Side-chain swaps in a minibinder against a PadR domain protein

The target is the transcription regulator PadR N-terminal domain-containing protein from Thermoproteaceae.

Target sequence: MRAYQRFKRCIGQGNLWLYVVSILNRRGPLHGYAIIQELRRLGFNVSSVYGYVLLKRMVADGVLVEVEEGGKKLYAPSERAVENFKKALEELQTLLRQLS

Starting minibinder sequence: SGEVERLLRRAAALLEQEDPDMEEVVDLLERAARIKRDEKALEAIRRLRRLVRSGRISIAVFMEIAAILLFALDEYEGDYDPVIREIERLLEAQ

Modelled complex:
Amino acid sequence: MRAYQRFKRCIGQGNLWLYVVSILNRRGPLHGYAIIQELRRLGFNVSSVYGYVLLKRMVADGVLVEVEEGGKKLYAPSERAVENFKKALEELQTLLRQLS
Amino acid sequence: SGEVERLLRRAAALLEQEDPDMEEVVDLLERAARIKRDEKALEAIRRLRRLVRSGRISIAVFMEIAAILLFALDEYEGDYDPVIREIERLLEAQ
């Protein structure tokens, strides 16, 4: 059913930033490839190439920041992304209550 | 930073095509590694080139290894041992 598939994309592939921010909140800063592997473990179909492009876009959009730790470049969520992630979780909880 | 970023972006664009030119991708990665003077990346790239030329690597494994190198060359210098182990795992799995 097309309506259900649109819903699945909205809560998944269409908003992967939610899952990236969640991973980084739990794990701390990570290398880009590690983030892609975590997305795959969650069941997302993310090729390594698409994942590379996606993470670079997230940096350009202000969702992620690149940080240096011990000579390594890692990704961390921006302060704005953490704030918006919290708001998104609150909105989802409200929607769940409204629909149930 | 500018030229390395352009080279890696071009390599990523080629890899998104249905049938990427493996030699061109390897050439771009090598140029980026040389600018960064990244000797570990250059060694991995030389091994990858040999596999491409000998026909001993599937396109799927090639694309994954190339993407790992994209991540490594875009990042600051660090510990490549986990990256090399992942490349070896992919080669053994094909």
């Amino acid at each position: 059913m097309r309506a259900y598939q649109r819903f699945k994309r909205c809560i998944g592939q269409g908003n992967l930033w939610l899952y990236v921010v969640s991973i980084l909140n739990r794990r701390g800063p990570l290398h880009g490839y590690a983030i892609i592997q975590e997305l795959r473990r969650l069941g997302f179909n993310v090729s390594s190439v698409y994942g590379y492009v996606l993470l670079k876009r997230m940096v350009a959009d202000g969702v992620l920041v690149e940080v240096e730790e011990g000579g390594k470049k890692l990704y961390a969520p921006s302060e704005r992304a953490v704030e918006n992630f919290k708001k998104a979780l609150e909105e989802l909880q409200t929607l769940l209550r409204q629909l149930s | 930073s500018g030229e390395v970023e352009r080279l890696l972006r071009r390599a990523a664009a080629l890899l998104e095509q249905e049938d990427p030119d493996m030699e061109e991708v390897v050439d771009l990665l090598e140029r980026a590694a040389r600018i960064k003077r990244d000797e570990k990346a250059l060694e991995a790239i030389r091994r990858l080139r040999r596999l491409v030329r000998s026909g001993r690597i599937s396109i799927a494994v090639f694309m994954e290894i190339a993407a790992i190198l994209l991540f490594a060359l875009d990042e600051y210098e660090g510990d490549y041992d986990p990256v090399i182990r992942e490349i070896e795992r992919l080669l053994e799995a094909q």

All structures and binding effects described here are computed predictions, not measurements.

Round 1 makes the swap D79P in a binder loop, where D79 only grazes target K72. The binder with D79P is predicted to be a hit comparable to the starting design. P79 has no lasting contact with the target, while nearby binder E77 comes to rest against target G71 and close to the like-charged target E68. The aspartate probably contributes little, and the starting design remains the template.

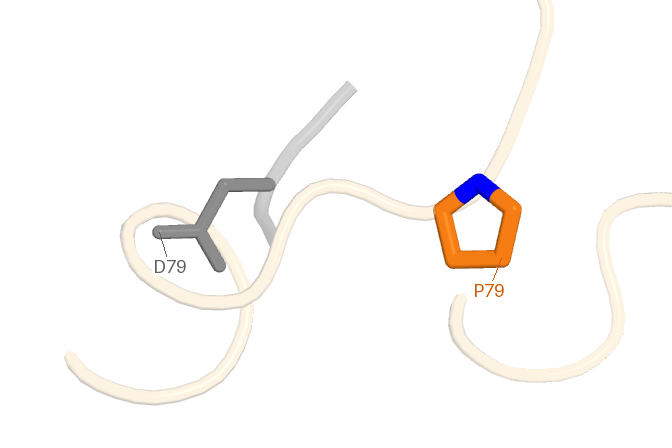
Close-up of D79P with the old side chain in gray and the new one in orange; target residues, otherwise blue, are too distant to be drawn. These views use one predicted model apiece and draw its polar contacts as dashes; a bond that most other predictions lack is treated as absent in the text.

Round 2 tries A67G in binder helix 4, where the alanine methyl sits against target S48 and V49. Once A67G is introduced, the modelled interaction strengthens greatly. G67 hardly meets those residues, but binder M63 and E64 gain hydrogen bonds to target S48 that involve backbone atoms. Removing the methyl probably lets the helices approach more closely, which would outweigh the usual cost of glycine in a helix. This variant becomes the template.

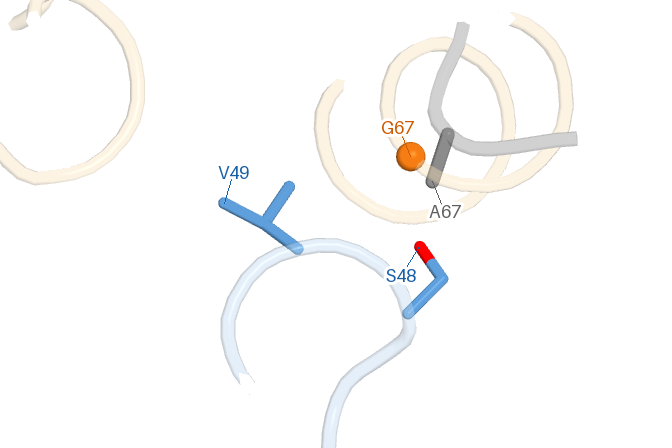
Binder swap A67G with target S48 and V49.

Round 3 puts an aromatic ring at the same position with G67F, replacing the glycine that just brushes target S48 and V49. The predicted outcome is a large loss of binding. No reliable bound arrangement emerges, so there are no new contacts to read. A likely explanation is that the ring cannot fit where the helices come so close. The template keeps G67.

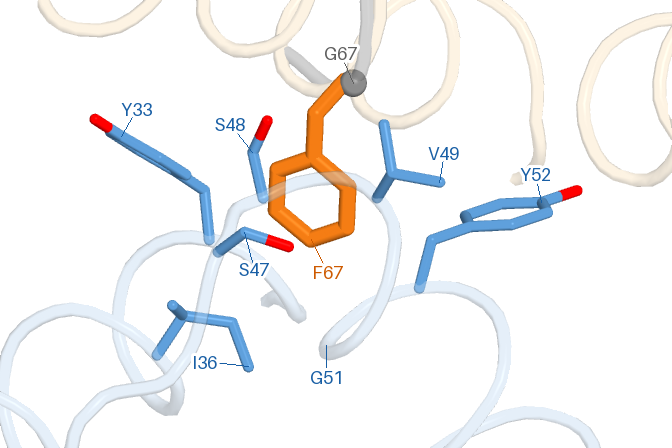
G67F laid onto the template's pose, with target residues including S48, V49 and Y52.

Round 4 combines E64S and L70Q in binder helix 4. E64 forms a salt bridge with target R40 and hydrogen bonds with target Y33 and S48, while L70 lies against target Y52. The variant shows sharply reduced predicted binding and cannot be placed on the target with confidence. Serine lacks the charge and reach of glutamate, and glutamine is more polar than leucine, so either swap could be responsible. Neither is kept.

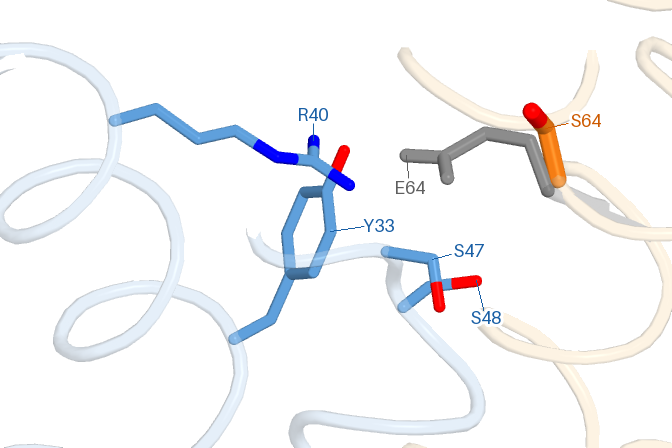
E64S laid onto the template's pose, with target Y33, R40, S47 and S48.

Round 5 pairs G67T with E86L. Binder G67 skims target S48 and V49, and E86, in binder helix 5, leans on target Y33. Together, the changes greatly decrease the binder's predicted affinity. T67 presses against S48 and V49, and L86 still meets Y33, but the hydrogen bonds gained in round 2 disappear. That suggests threonine props the helices apart, although its effect cannot be separated from that of E86L. The template is unchanged.

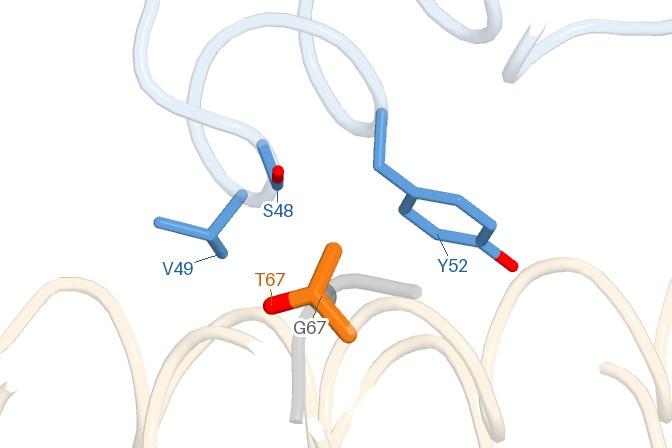
Binder swap G67T with target S48, V49 and Y52.

Round 6 makes F71L in binder helix 4, where the ring nestles among target G32, Y33, I36, S48, G51, Y52 and L55. The binder with F71L is computed to be about as strong a hit as the template. L71 reaches only G32, Y33 and Y52, and binder E75 no longer rests on target K73. Leucine apparently supplies enough hydrophobic bulk despite its smaller footprint. With no clear gain, F71 stays.

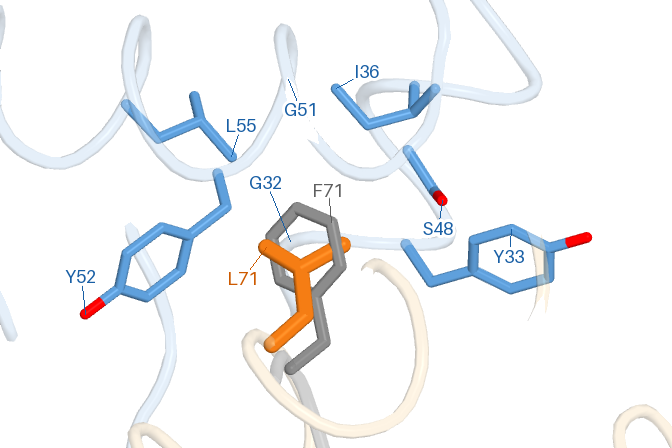
Binder swap F71L with target G32, Y33, I36, S48, G51, Y52 and L55.

Round 7 introduces E77Q and V83A. Binder loop residue E77 lies against target G71 and shares a backbone hydrogen bond with it, while V83 in binder helix 5 lightly touches target H31. With both in place, the predicted interaction strengthens. Q77 stays against G71 without the hydrogen bond, and A83 makes no persistent contact. Binder D74 gains packing against target K73, and binder E64 loses its hydrogen bond to target Y33. These mixed shifts do not clearly explain the gain, and neither swap can be credited alone. Both enter the template.

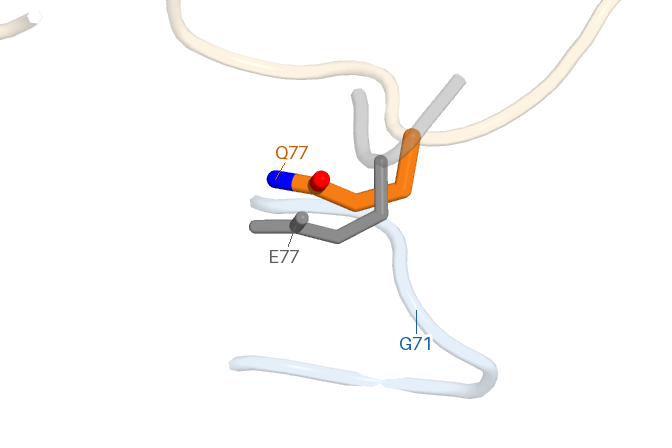
Binder swap E77Q with target G71.

Round 8 tests L15V in binder helix 1, where the leucine contacts target V49. The expected result is a loss of binding. V15 still touches V49, and binder E64 regains its hydrogen bond to target Y33, but binder M63 loses contact with V49 and binder F71 with target S48. The shorter, beta-branched side chain may support the surrounding packing less well. L15 is retained.

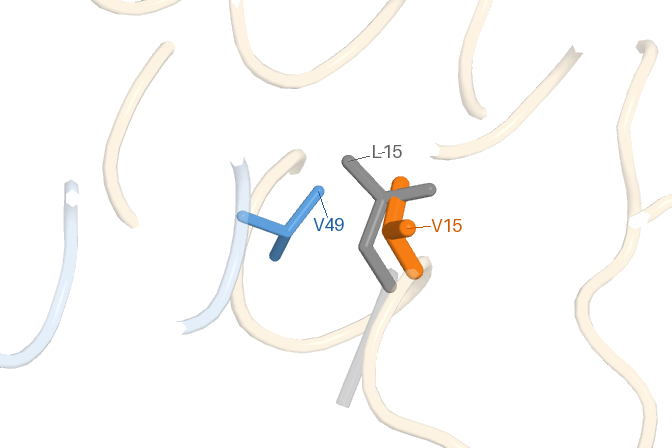
Binder swap L15V with target V49.

Round 9 makes K40R in binder helix 3, at a lysine with no sustained target contact. The K40R variant shows essentially unchanged predicted binding. The arginine does not engage the target either, and keeping a positive charge away from the interface presumably alters little. The template keeps K40.

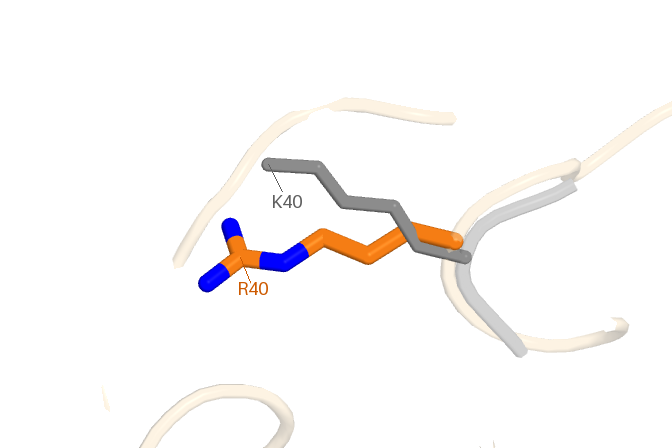
Binder swap K40R, with no target residue near enough to be drawn.

Round 10 tries F71V, replacing the binder ring that spans the target pocket from G32, Y33 and I36 across to S48, G51, Y52 and L55. The change steeply decreases the binder's modelled affinity. V71 touches G32, Y33 and Y52, as leucine did, and binder E75 again loses its packing on target K73. This time binder M63 also loses its packing on target V49, and binder Q77 parts from target G71. Since leucine is tolerated, valine is probably too short to fill the pocket, or its beta branch suits the helix poorly. F71 remains.

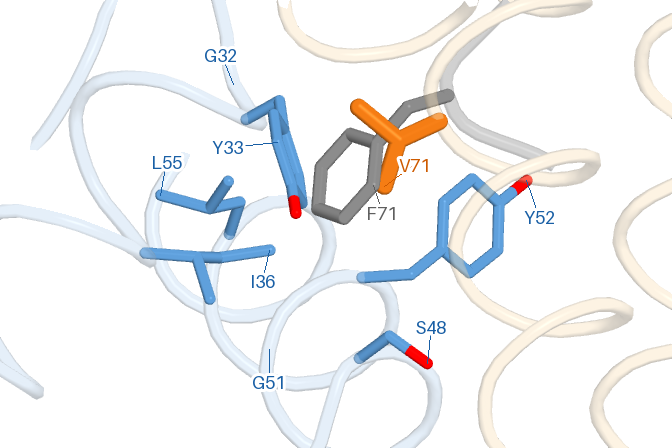
Binder swap F71V with target residues including G32, Y33, I36 and Y52.

Round 11 makes M63K in binder helix 4. The methionine side chain rests on target V49, and its backbone hydrogen bonds to target S48. The binder with M63K is predicted to be a hit on a par with the template. K63 keeps the backbone bond but gives up V49, while binder E64 adds packing against S48. The methionine side chain therefore seems dispensable, but the swap offers no advantage and is not carried forward.

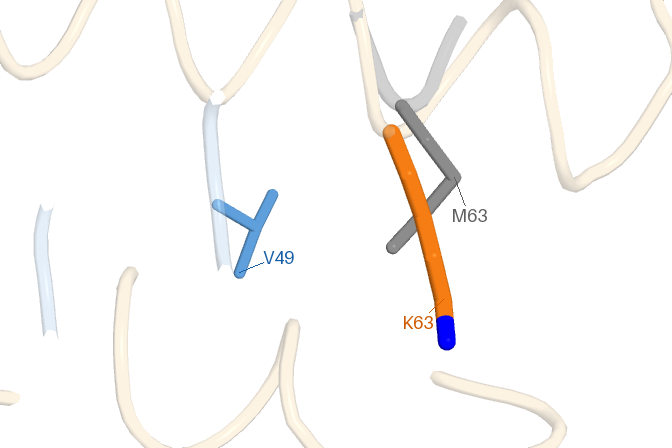
Binder swap M63K with target V49.

Round 12 introduces G67W at the binder glycine that lies in glancing contact with target S48 and V49. Once tryptophan is present, the computed interaction weakens severely. The variant has no trustworthy docked position. As with phenylalanine, the simplest inference is that a bulky ring obstructs the approach of binder helix 4. The swap is dropped.

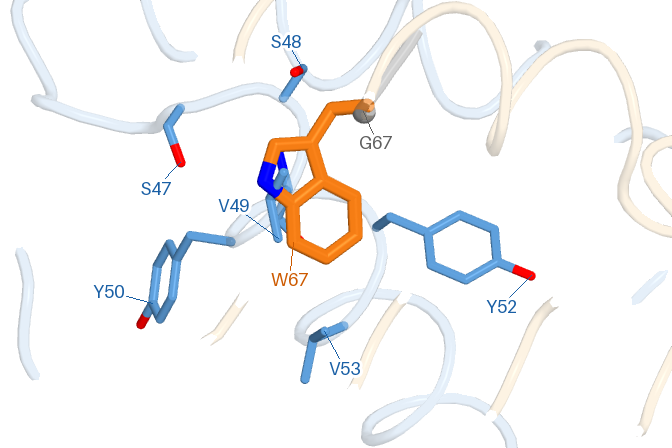
G67W laid onto the template's pose, with target S47, S48, V49, Y50, Y52 and V53.

Round 13 changes neighbors in binder helix 4 with L70Y and F71T. L70 sits against target Y52, and F71 fills the pocket between target Y33 and Y52. The predicted outcome is a heavy loss of binding, with no dependable model of the complex. Threonine is shaped like valine and is more polar, so poor pocket filling is plausible, but the larger tyrosine at position 70 may also contribute. The template takes neither swap.

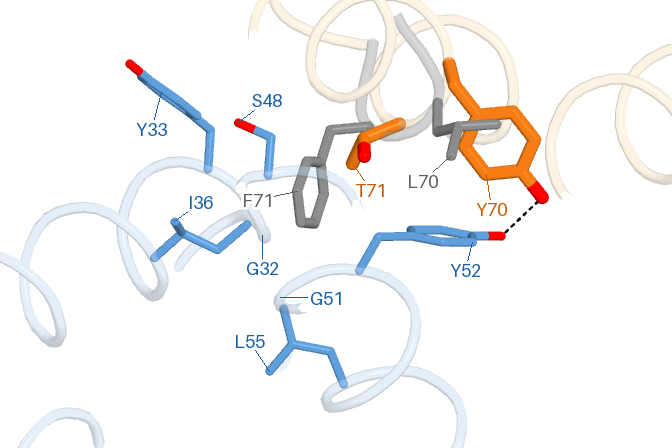
Binder swaps L70Y and F71T with target residues including Y33, I36, Y52 and L55.

Round 14 shortens an acidic side chain in binder helix 5 with E86D. In the current template, E86 makes only marginal contact with target Y33. The E86D variant shows improved predicted binding. D86 both packs against Y33 and hydrogen bonds to it, and binder E75 gains a hydrogen bond to the backbone of that tyrosine. The shorter side chain likely holds its carboxylate in a better position for the tyrosine hydroxyl. E86D joins the template.

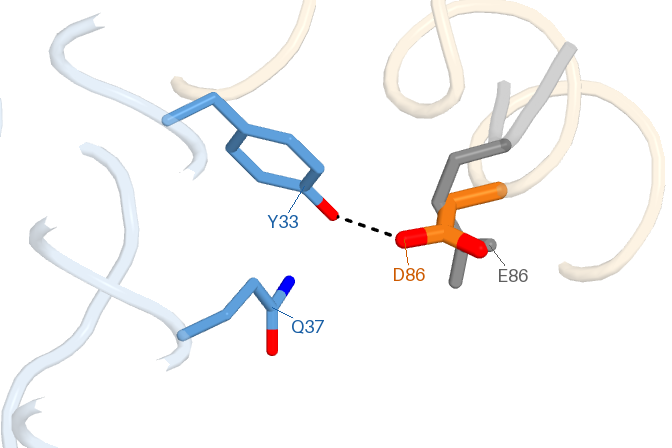
Binder swap E86D with target Y33 and Q37.

Round 15 tests G67Y, at the binder glycine that scarcely reaches target S48 and V49. The change greatly lowers the binder's expected affinity. Y67 lies against target S48, V49 and Y52, and binder E64 and I68 gain packing around S48. However, binder A12, L15 and E16 lose their contacts with target Y52, V49 and V53, respectively. The ring appears to act as a wedge, making local contacts while displacing binder helix 1. G67 stays.

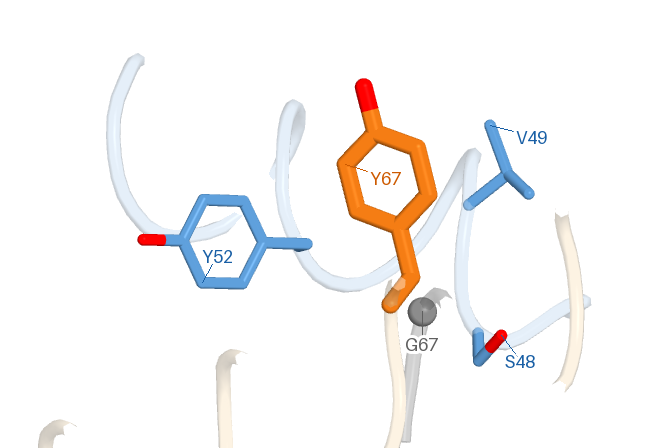
Binder swap G67Y with target S48, V49 and Y52.

Round 16 makes L70E in binder helix 4, where the leucine leans on target Y52. The modelled outcome is a loss of binding. E70 still contacts Y52, so the difference probably lies in chemistry: a carboxylate is costly to shield from water and is a poorer partner for an aromatic ring than a hydrocarbon is. The template keeps L70.

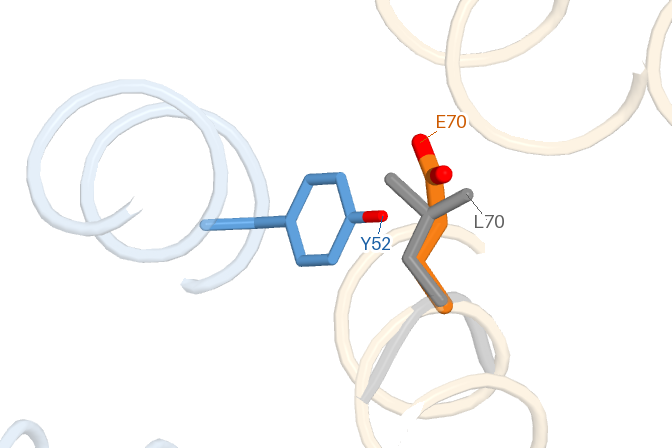
Binder swap L70E with target Y52.

The best design overall is the template from round 14, which carries A67G, E77Q, V83A and E86D. It is predicted to bind far better than the starting design, and its interface is modelled with confidence.

Final sequence: SGEVERLLRRAAALLEQEDPDMEEVVDLLERAARIKRDEKALEAIRRLRRLVRSGRISIAVFMEIAGILLFALDEYQGDYDPAIRDIERLLEAQ

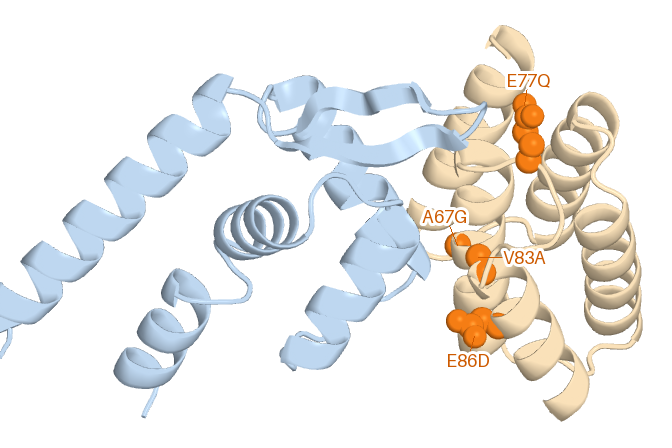
The whole final complex, with the target in pale blue, the binder in pale orange and the side chains that differ from the start as orange spheres.

Above all, the predictions favor a binder whose helix 4 lies close against target S48 and V49. That calls for glycine at binder position 67: alanine and all the aromatic residues tried fare far worse, as does threonine in a paired swap. Binder position 71 needs a sizeable hydrophobic side chain between target Y33 and Y52, with phenylalanine or leucine serving and valine failing. Leucine is preferred to valine at binder position 15, against target V49, and to glutamate at binder position 70, against target Y52.

Around this core, the favored design uses acidic side chains. Aspartate outperforms glutamate at binder position 86, beside target Y33. Binder E64 pairs with target R40, binder D74 with target K56 and K73, and binder E16 with target R57, while binder E75 hydrogen bonds to the backbone of target G32 and Y33. These contacts look worth preserving, although no single swap tests them. Binder Q77 and A83 are supported only as a pair, and the swaps tried at binder positions 40, 63 and 79 make little difference. The predictions argue against adding bulk at binder position 67, shortening 15 or 71 to valine, or placing a negative charge at 70.